# Side-chain replacements in a nanobody directed at a putative metal-binding protein

The starting design is a nanobody (VHH) that meets its target, a putative metal-binding protein from the Terrabacteria group, with both its CDR loops and its framework. All structures and binding effects described here are predictions, and none is measured.

Target sequence: MQKTINVEGMMCVKCEGRVTKALNALEGVEVIKVSHEENVAVVEAADSVADQTLVDAVVNAGYAAAMA

Starting design: EVQLLESGGGLVQPGGSLRLSCAASGRTSGIIGMGWFRQAPGKGREFVATIEWESGTTYYGDSVKGRFTISRDNSKNTAYLQMNSLRAEDTAVYYCAAYYDDPDSDDPDDAEMYWGQGTQVTVSS

Residues are numbered sequentially along each chain, without an antibody numbering scheme. The binder's framework residues F37, R45 and F47 rest against the target's V59, G62, Y63 and A64. From CDR1 and CDR2, I32 lies against target M11 and C12, E52 against M11, and Y59 against E8.

In CDR3, Y99 contacts target M11 and Y63 and hydrogen-bonds to the backbone of G62. The binder's D101, S105, A111 and M113 face the target helix bearing K14 and R18, where D101 forms a salt bridge with K14. Each variant is built on and compared with the baseline, the best design up to that point.

## 1. A111L and M113L

In terms of binding the target, A111L and M113L presumably make the binder superior to the baseline. Both lie in CDR3. A111 already rests against target K14 and R18, and leucine keeps these contacts, reaches C15 and adds a backbone hydrogen bond to R18. L113 only grazes target R18, A61 and G62, whereas methionine sat firmly against R18.

The contacts suggest that the larger side chain at 111 covers the helix more fully, although the two replacements are not separated. This variant becomes the baseline.

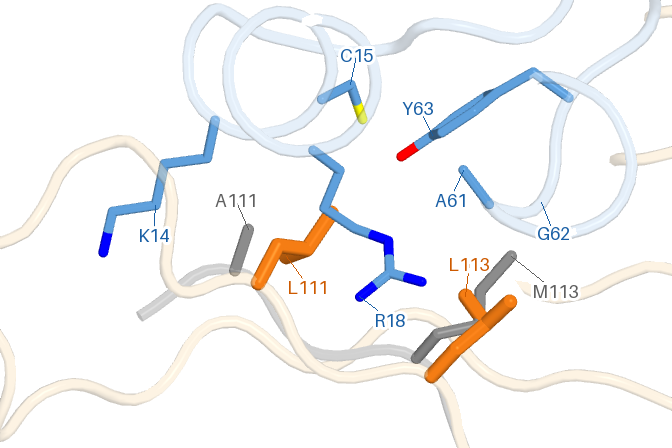
A111L and M113L near target K14, C15 and R18, with old side chains in gray, new ones in orange and target residues in blue. The close-ups each come from a single predicted structure, whose polar contacts are dashed; the text counts only contacts that most of the models share.

## 2. E52W, S105E and D109Y

Taken as a set, E52W, S105E and D109Y appear to be roughly binding-neutral in the model. In CDR2, tryptophan extends the contact at 52 from target M11 to C15, while the binder's Y99 loses M11. In CDR3, E105 gives up the serine's faint contact with target K14, and Y109 settles against G17, which aspartate only brushed. Gains and losses may cancel, and the baseline stands.

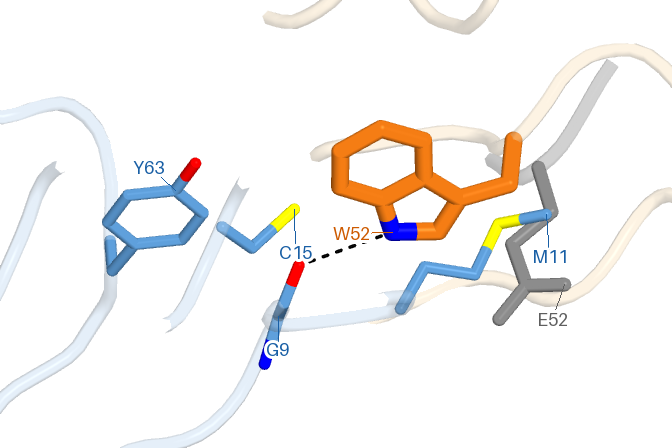
E52W beside target G9, M11 and C15.

## 3. T50N and D109Y

The next variant combines T50N with D109Y, and predicted binding is essentially unchanged. In CDR2, threonine's contact with target M11 gives way to a hydrogen bond from asparagine to the G9 backbone. Y109 again lies on target G17. Exchanging a nonpolar contact for a polar one seems an even trade here, and neither replacement is kept.

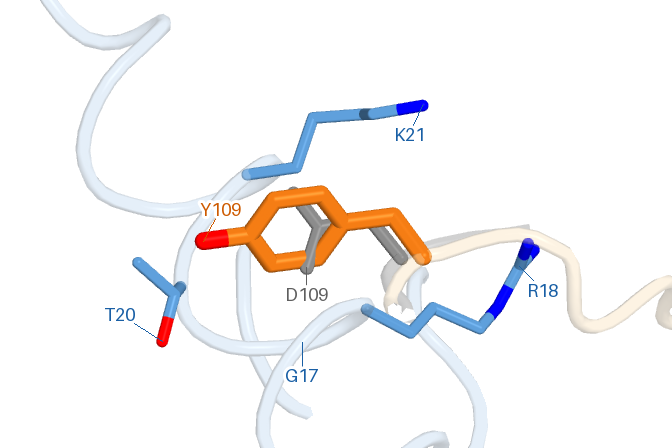
D109Y beside target G17, R18 and K21.

## 4. T50N, E52W and D109Y

Were the binder to take on T50N, E52W and D109Y together, the predicted result would be a large improvement in binding. N50 and W52 both hydrogen-bond to the backbone of target G9, and W52 covers M11 and C15. The binder's Y59 gains a hydrogen bond to the M10 backbone, and Y109 now lies against target V13. Binder Y99 ceases to pack against M11, as does L111 against R18.

Only E52W distinguishes this variant from variant 3, so tryptophan accounts for the gain in this setting. Its ring suits the sulfur-containing side chains of methionine and cysteine, and its NH can donate a hydrogen bond. Its lack of benefit in variant 2 suggests that it needs N50, though S105E clouds that comparison. All three replacements enter the baseline.

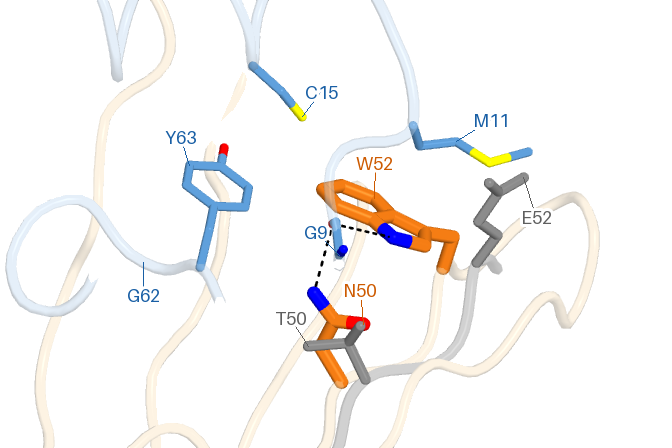
E52W and T50N near target G9, M11 and C15.

## 5. W52S and E112I

The calculations indicate that W52S with E112I disfavors complex formation. Serine still touches target M11 but loses C15 and the hydrogen bond to G9. In CDR3, isoleucine skims target R18 just as glutamate did. Binder N50, Y99 and L111 pick up contacts with target G9, M11 and R18, respectively, but these apparently cannot make up for the missing ring. The baseline is retained.

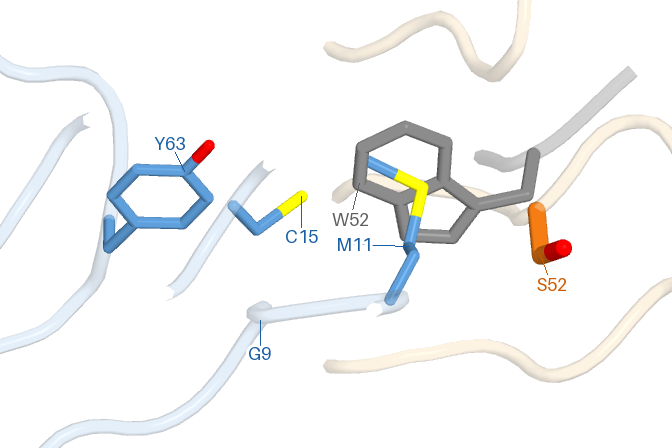
W52S beside target G9, M11 and C15.

## 6. N50D and L113I

Evaluating N50D with L113I suggests far poorer binding, and the model finds no reliable placement for the binder. In the baseline, N50 bonds to the target's G9 backbone and L113 rests against R18. Aspartate resembles asparagine in shape but is charged and lacks the amide donor, while isoleucine branches closer to the main chain than leucine. Either could be responsible, and both are discarded.

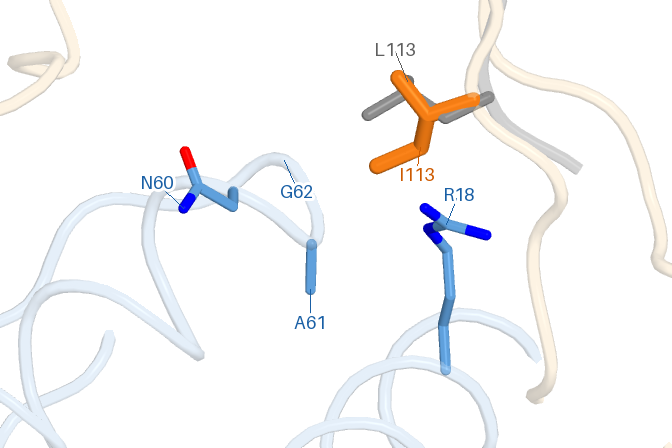
L113I, laid onto the baseline's pose, near target R18, A61 and G62.

## 7. N50A and L111F

N50A and L111F presumably leave the binder far inferior to the baseline in target binding, with no dependable pose. Alanine has no side-chain group to bond with target G9. Phenylalanine places a larger, rigid ring where leucine fits against target K14 and C15. A missing bond and crowding are both plausible causes, and the baseline stays.

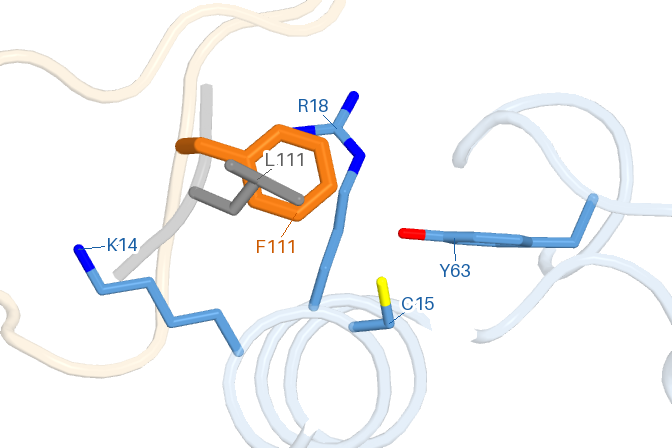
L111F beside target K14, C15 and R18.

## 8. Y99W and L111R

Taken together, Y99W and L111R appear to disfavor predicted binding strongly, and the binder's position becomes uncertain. Tryptophan is bulkier than the tyrosine that lies against target G62 and Y63, and it lacks the hydroxyl. Arginine at 111 would bring positive charge close to target K14 and R18. Poor fit or repulsion could explain the loss, and neither replacement is adopted.

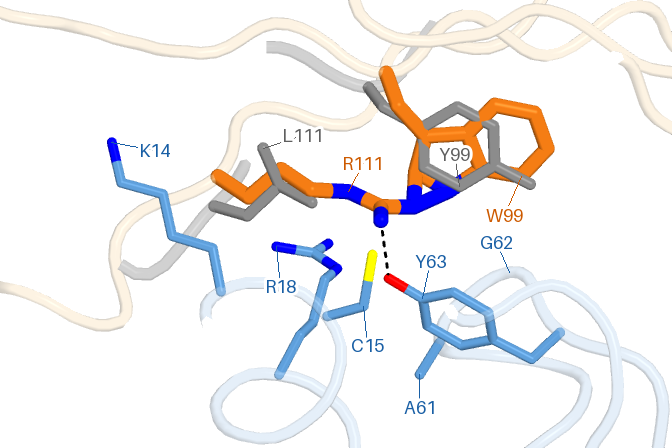
L111R and Y99W near target K14, R18, G62 and Y63.

## 9. P108A and D110E

With P108A and D110E, both in CDR3, predicted binding stays about the same. Alanine brushes target K14 as proline did. Glutamate loses the aspartate's salt bridge with target K21 and finds no lasting partner, which suggests that this bridge contributes little. The baseline is unchanged.

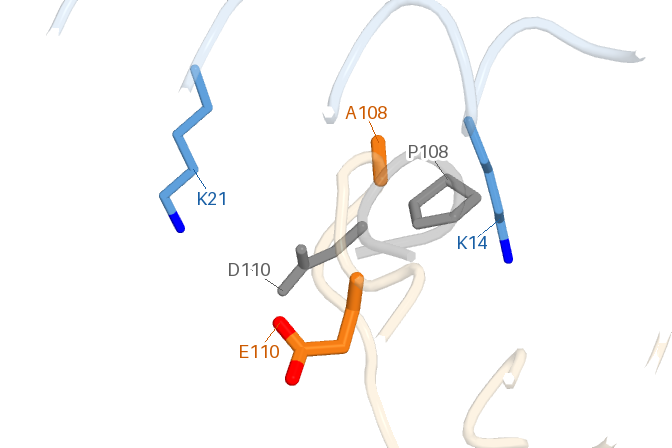
D110E and P108A near target K14 and K21.

## 10. N50H and Y99L

Were the binder to carry N50H and Y99L, the expected result would be a severe loss of binding. No trustworthy pose emerges. Histidine can form hydrogen bonds, but its ring may not meet target G9 as the smaller amide does. Leucine removes both the aromatic ring and the hydroxyl that tyrosine presents to target G62 and Y63. Their effects cannot be separated, and the variant is set aside.

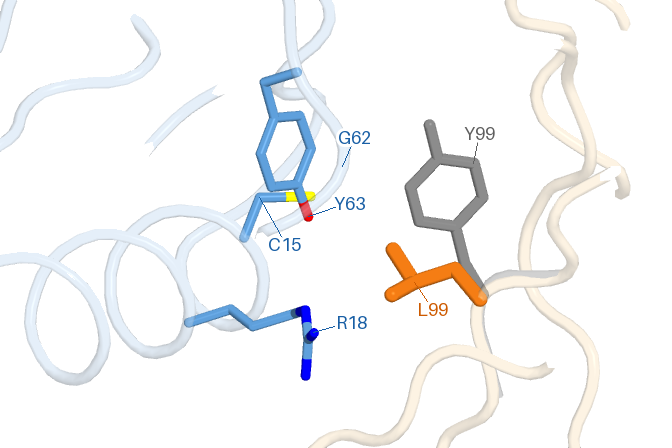
Y99L, laid onto the baseline's pose, near target G62 and Y63.

## 11. W52E and L111A

The calculations indicate that W52E and L111A, both returns to starting residues, strongly disfavor complex formation. E52 keeps only target M11, and the binder's Y59 loses its bond to M10. A111 retains target K14 and the backbone bond to R18, so that bond does not require leucine.

Neither new residue reaches target C15, which may be part of the cost. Renewed contacts from binder I32 to target M11 and C12, and from Y99 to M11, do not appear to compensate. The baseline holds.

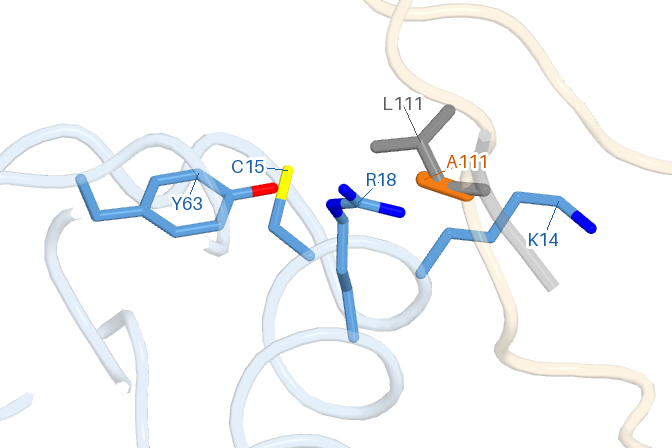
L111A beside target K14, C15 and R18.

## 12. Y99H and L113P

Modelling Y99H with L113P suggests much weaker binding, with no well-defined complex. Histidine is shorter than tyrosine and may fall short of the target's G62 backbone. Proline removes the leucine that rests on target R18 and also constrains the CDR3 main chain. Either could unsettle the interface, and neither is carried forward.

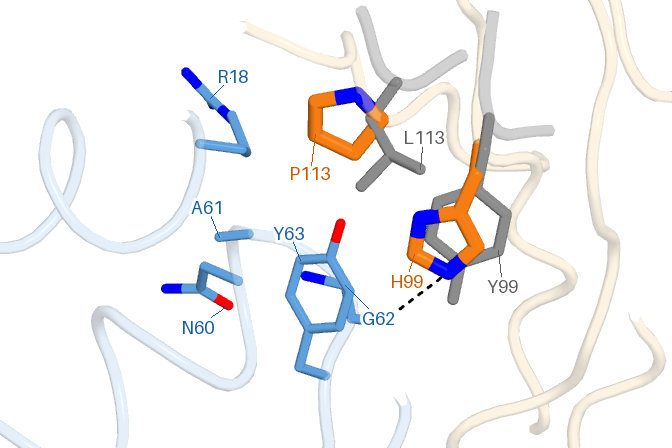
Y99H and L113P near target R18, G62 and Y63.

## 13. Y99S and D107S

Y99S and D107S presumably make the binder far inferior to the baseline in binding, and its placement is again unresolved. Serine at 99 keeps a hydroxyl but has neither the reach nor the surface of tyrosine. Because D107 only grazes target K21, the loss of tyrosine against G62 and Y63 is the likelier cause, though it is not isolated. The baseline remains.

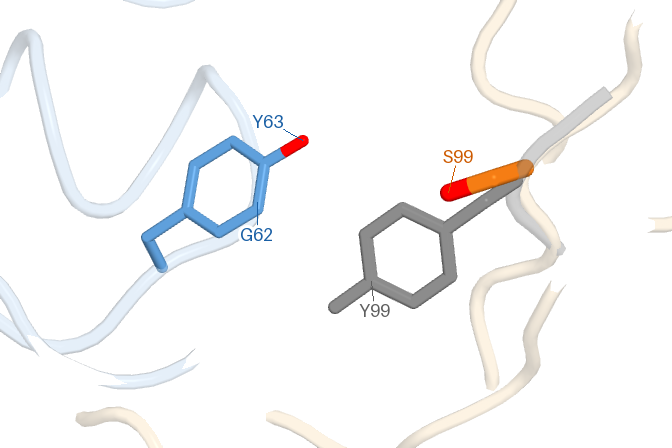
Y99S, laid onto the baseline's pose, near target G62 and Y63.

## 14. E54S and D110K

Taken as a pair, E54S and D110K appear to favor predicted binding. Position 54, in CDR2, has no persistent target contact before or after. K110 gives up the salt bridge with target K21 and merely brushes K14, while the binder's L111 regains its packing against R18.

These contacts do not readily explain the gain, although the loss of the bridge without evident penalty agrees with variant 9. Both replacements join the baseline.

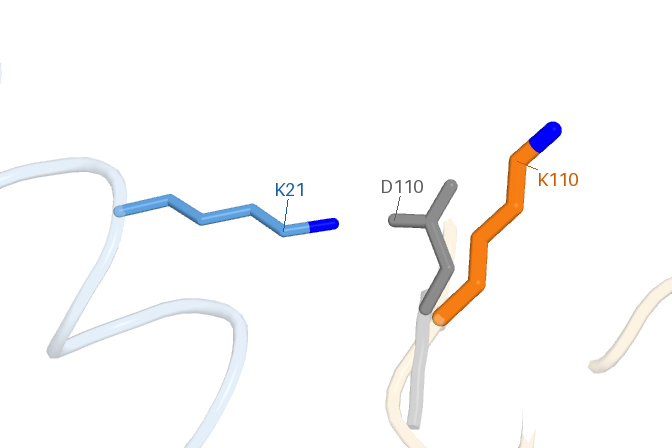
D110K near target K21.

## 15. I32L, G33F and P103E

The combination of I32L, G33F and P103E leaves predicted binding about where it was. In CDR1, two positions with no stable target contact in the baseline now engage: L32 meets target K14, and F33 meets M11 and C15. E103, in CDR3, remains uninvolved.

The binder also shifts. Its F37 moves from target V59 and G62 to Y63 and A64, and its R45 trades packing against V59 for a hydrogen bond to that residue's backbone. The added contacts seem to rearrange the interface without improving it, so the baseline is kept.

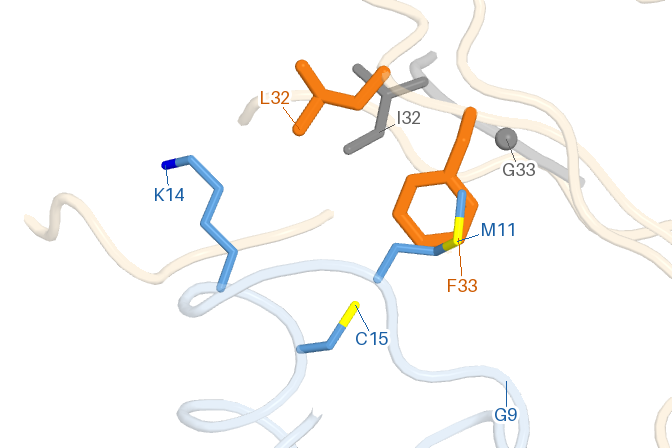
G33F and I32L near target M11, K14 and C15.

## 16. W52E and K110D

Were the binder to take on W52E and K110D, the computed result would be a large loss of binding. Glutamate again touches target M11 but loses C15 and G9, and the bond from binder Y59 to target M10 disappears, as in variant 11. D110 only skims target K14 and K21. Binder Y99 regains M11 and D107 forms a salt bridge with K21, apparently to little effect. The recurring losses point to the removal of tryptophan, although K110D may contribute. Neither replacement is kept.

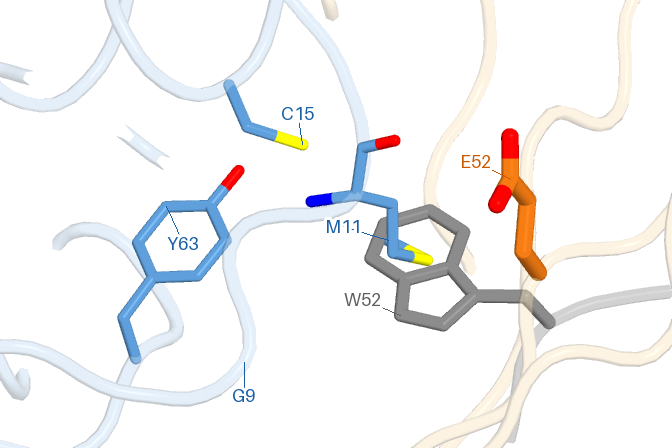
W52E beside target G9, M11 and C15.

## The final design

The best design is variant 14, which carries T50N, E52W, E54S, D109Y, D110K, A111L and M113L. It is predicted to bind far better than the starting design, and its interface is modelled with confidence.

Final sequence: EVQLLESGGGLVQPGGSLRLSCAASGRTSGIIGMGWFRQAPGKGREFVANIWWSSGTTYYGDSVKGRFTISRDNSKNTAYLQMNSLRAEDTAVYYCAAYYDDPDSDDPYKLELYWGQGTQVTVSS

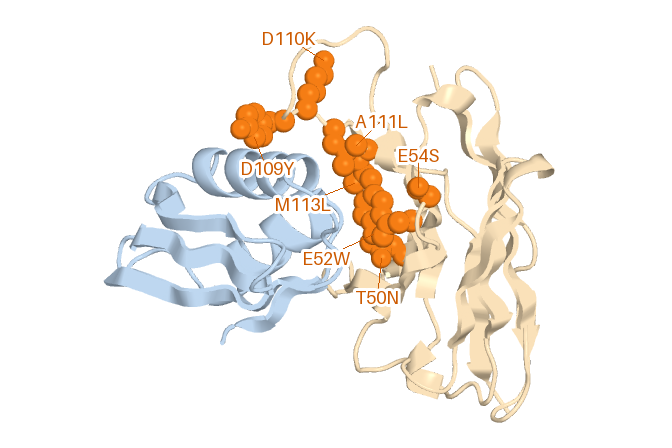
The whole final complex, with the target in pale blue, the binder in pale orange and the side chains that differ from the start as orange spheres.

## What the predictions favor against this target

At the target's G9–M11 loop, the predictions favor a small neutral amide at binder position 50 together with tryptophan at 52. Both bond to the G9 backbone, the tryptophan covers M11 and C15, and binder Y59 bonds to M10.

Along the adjoining target helix, they favor leucine at binder position 111, against K14, C15 and R18. The final design also sets L113 against R18, Y109 against V13 and D101 in a salt bridge with K14, though their separate contributions are untested. At target G62 and Y63, the preferred residue is the binder's original Y99, which offers both a ring and a hydrogen bond. Framework residues F37, R45 and F47 cover the surrounding V59–A64 surface.

The predictions argue against serine or glutamate at 52, and against alanine, phenylalanine or arginine at 111. They also discourage aspartate, alanine or histidine at 50, isoleucine or proline at 113, and all the replacements tried at 99. Each of these losses arises alongside a second replacement, so the evidence is strongest where it recurs. A salt bridge to target K21 appears dispensable, and extra CDR1 bulk against M11 and C15 brings no evident predicted gain.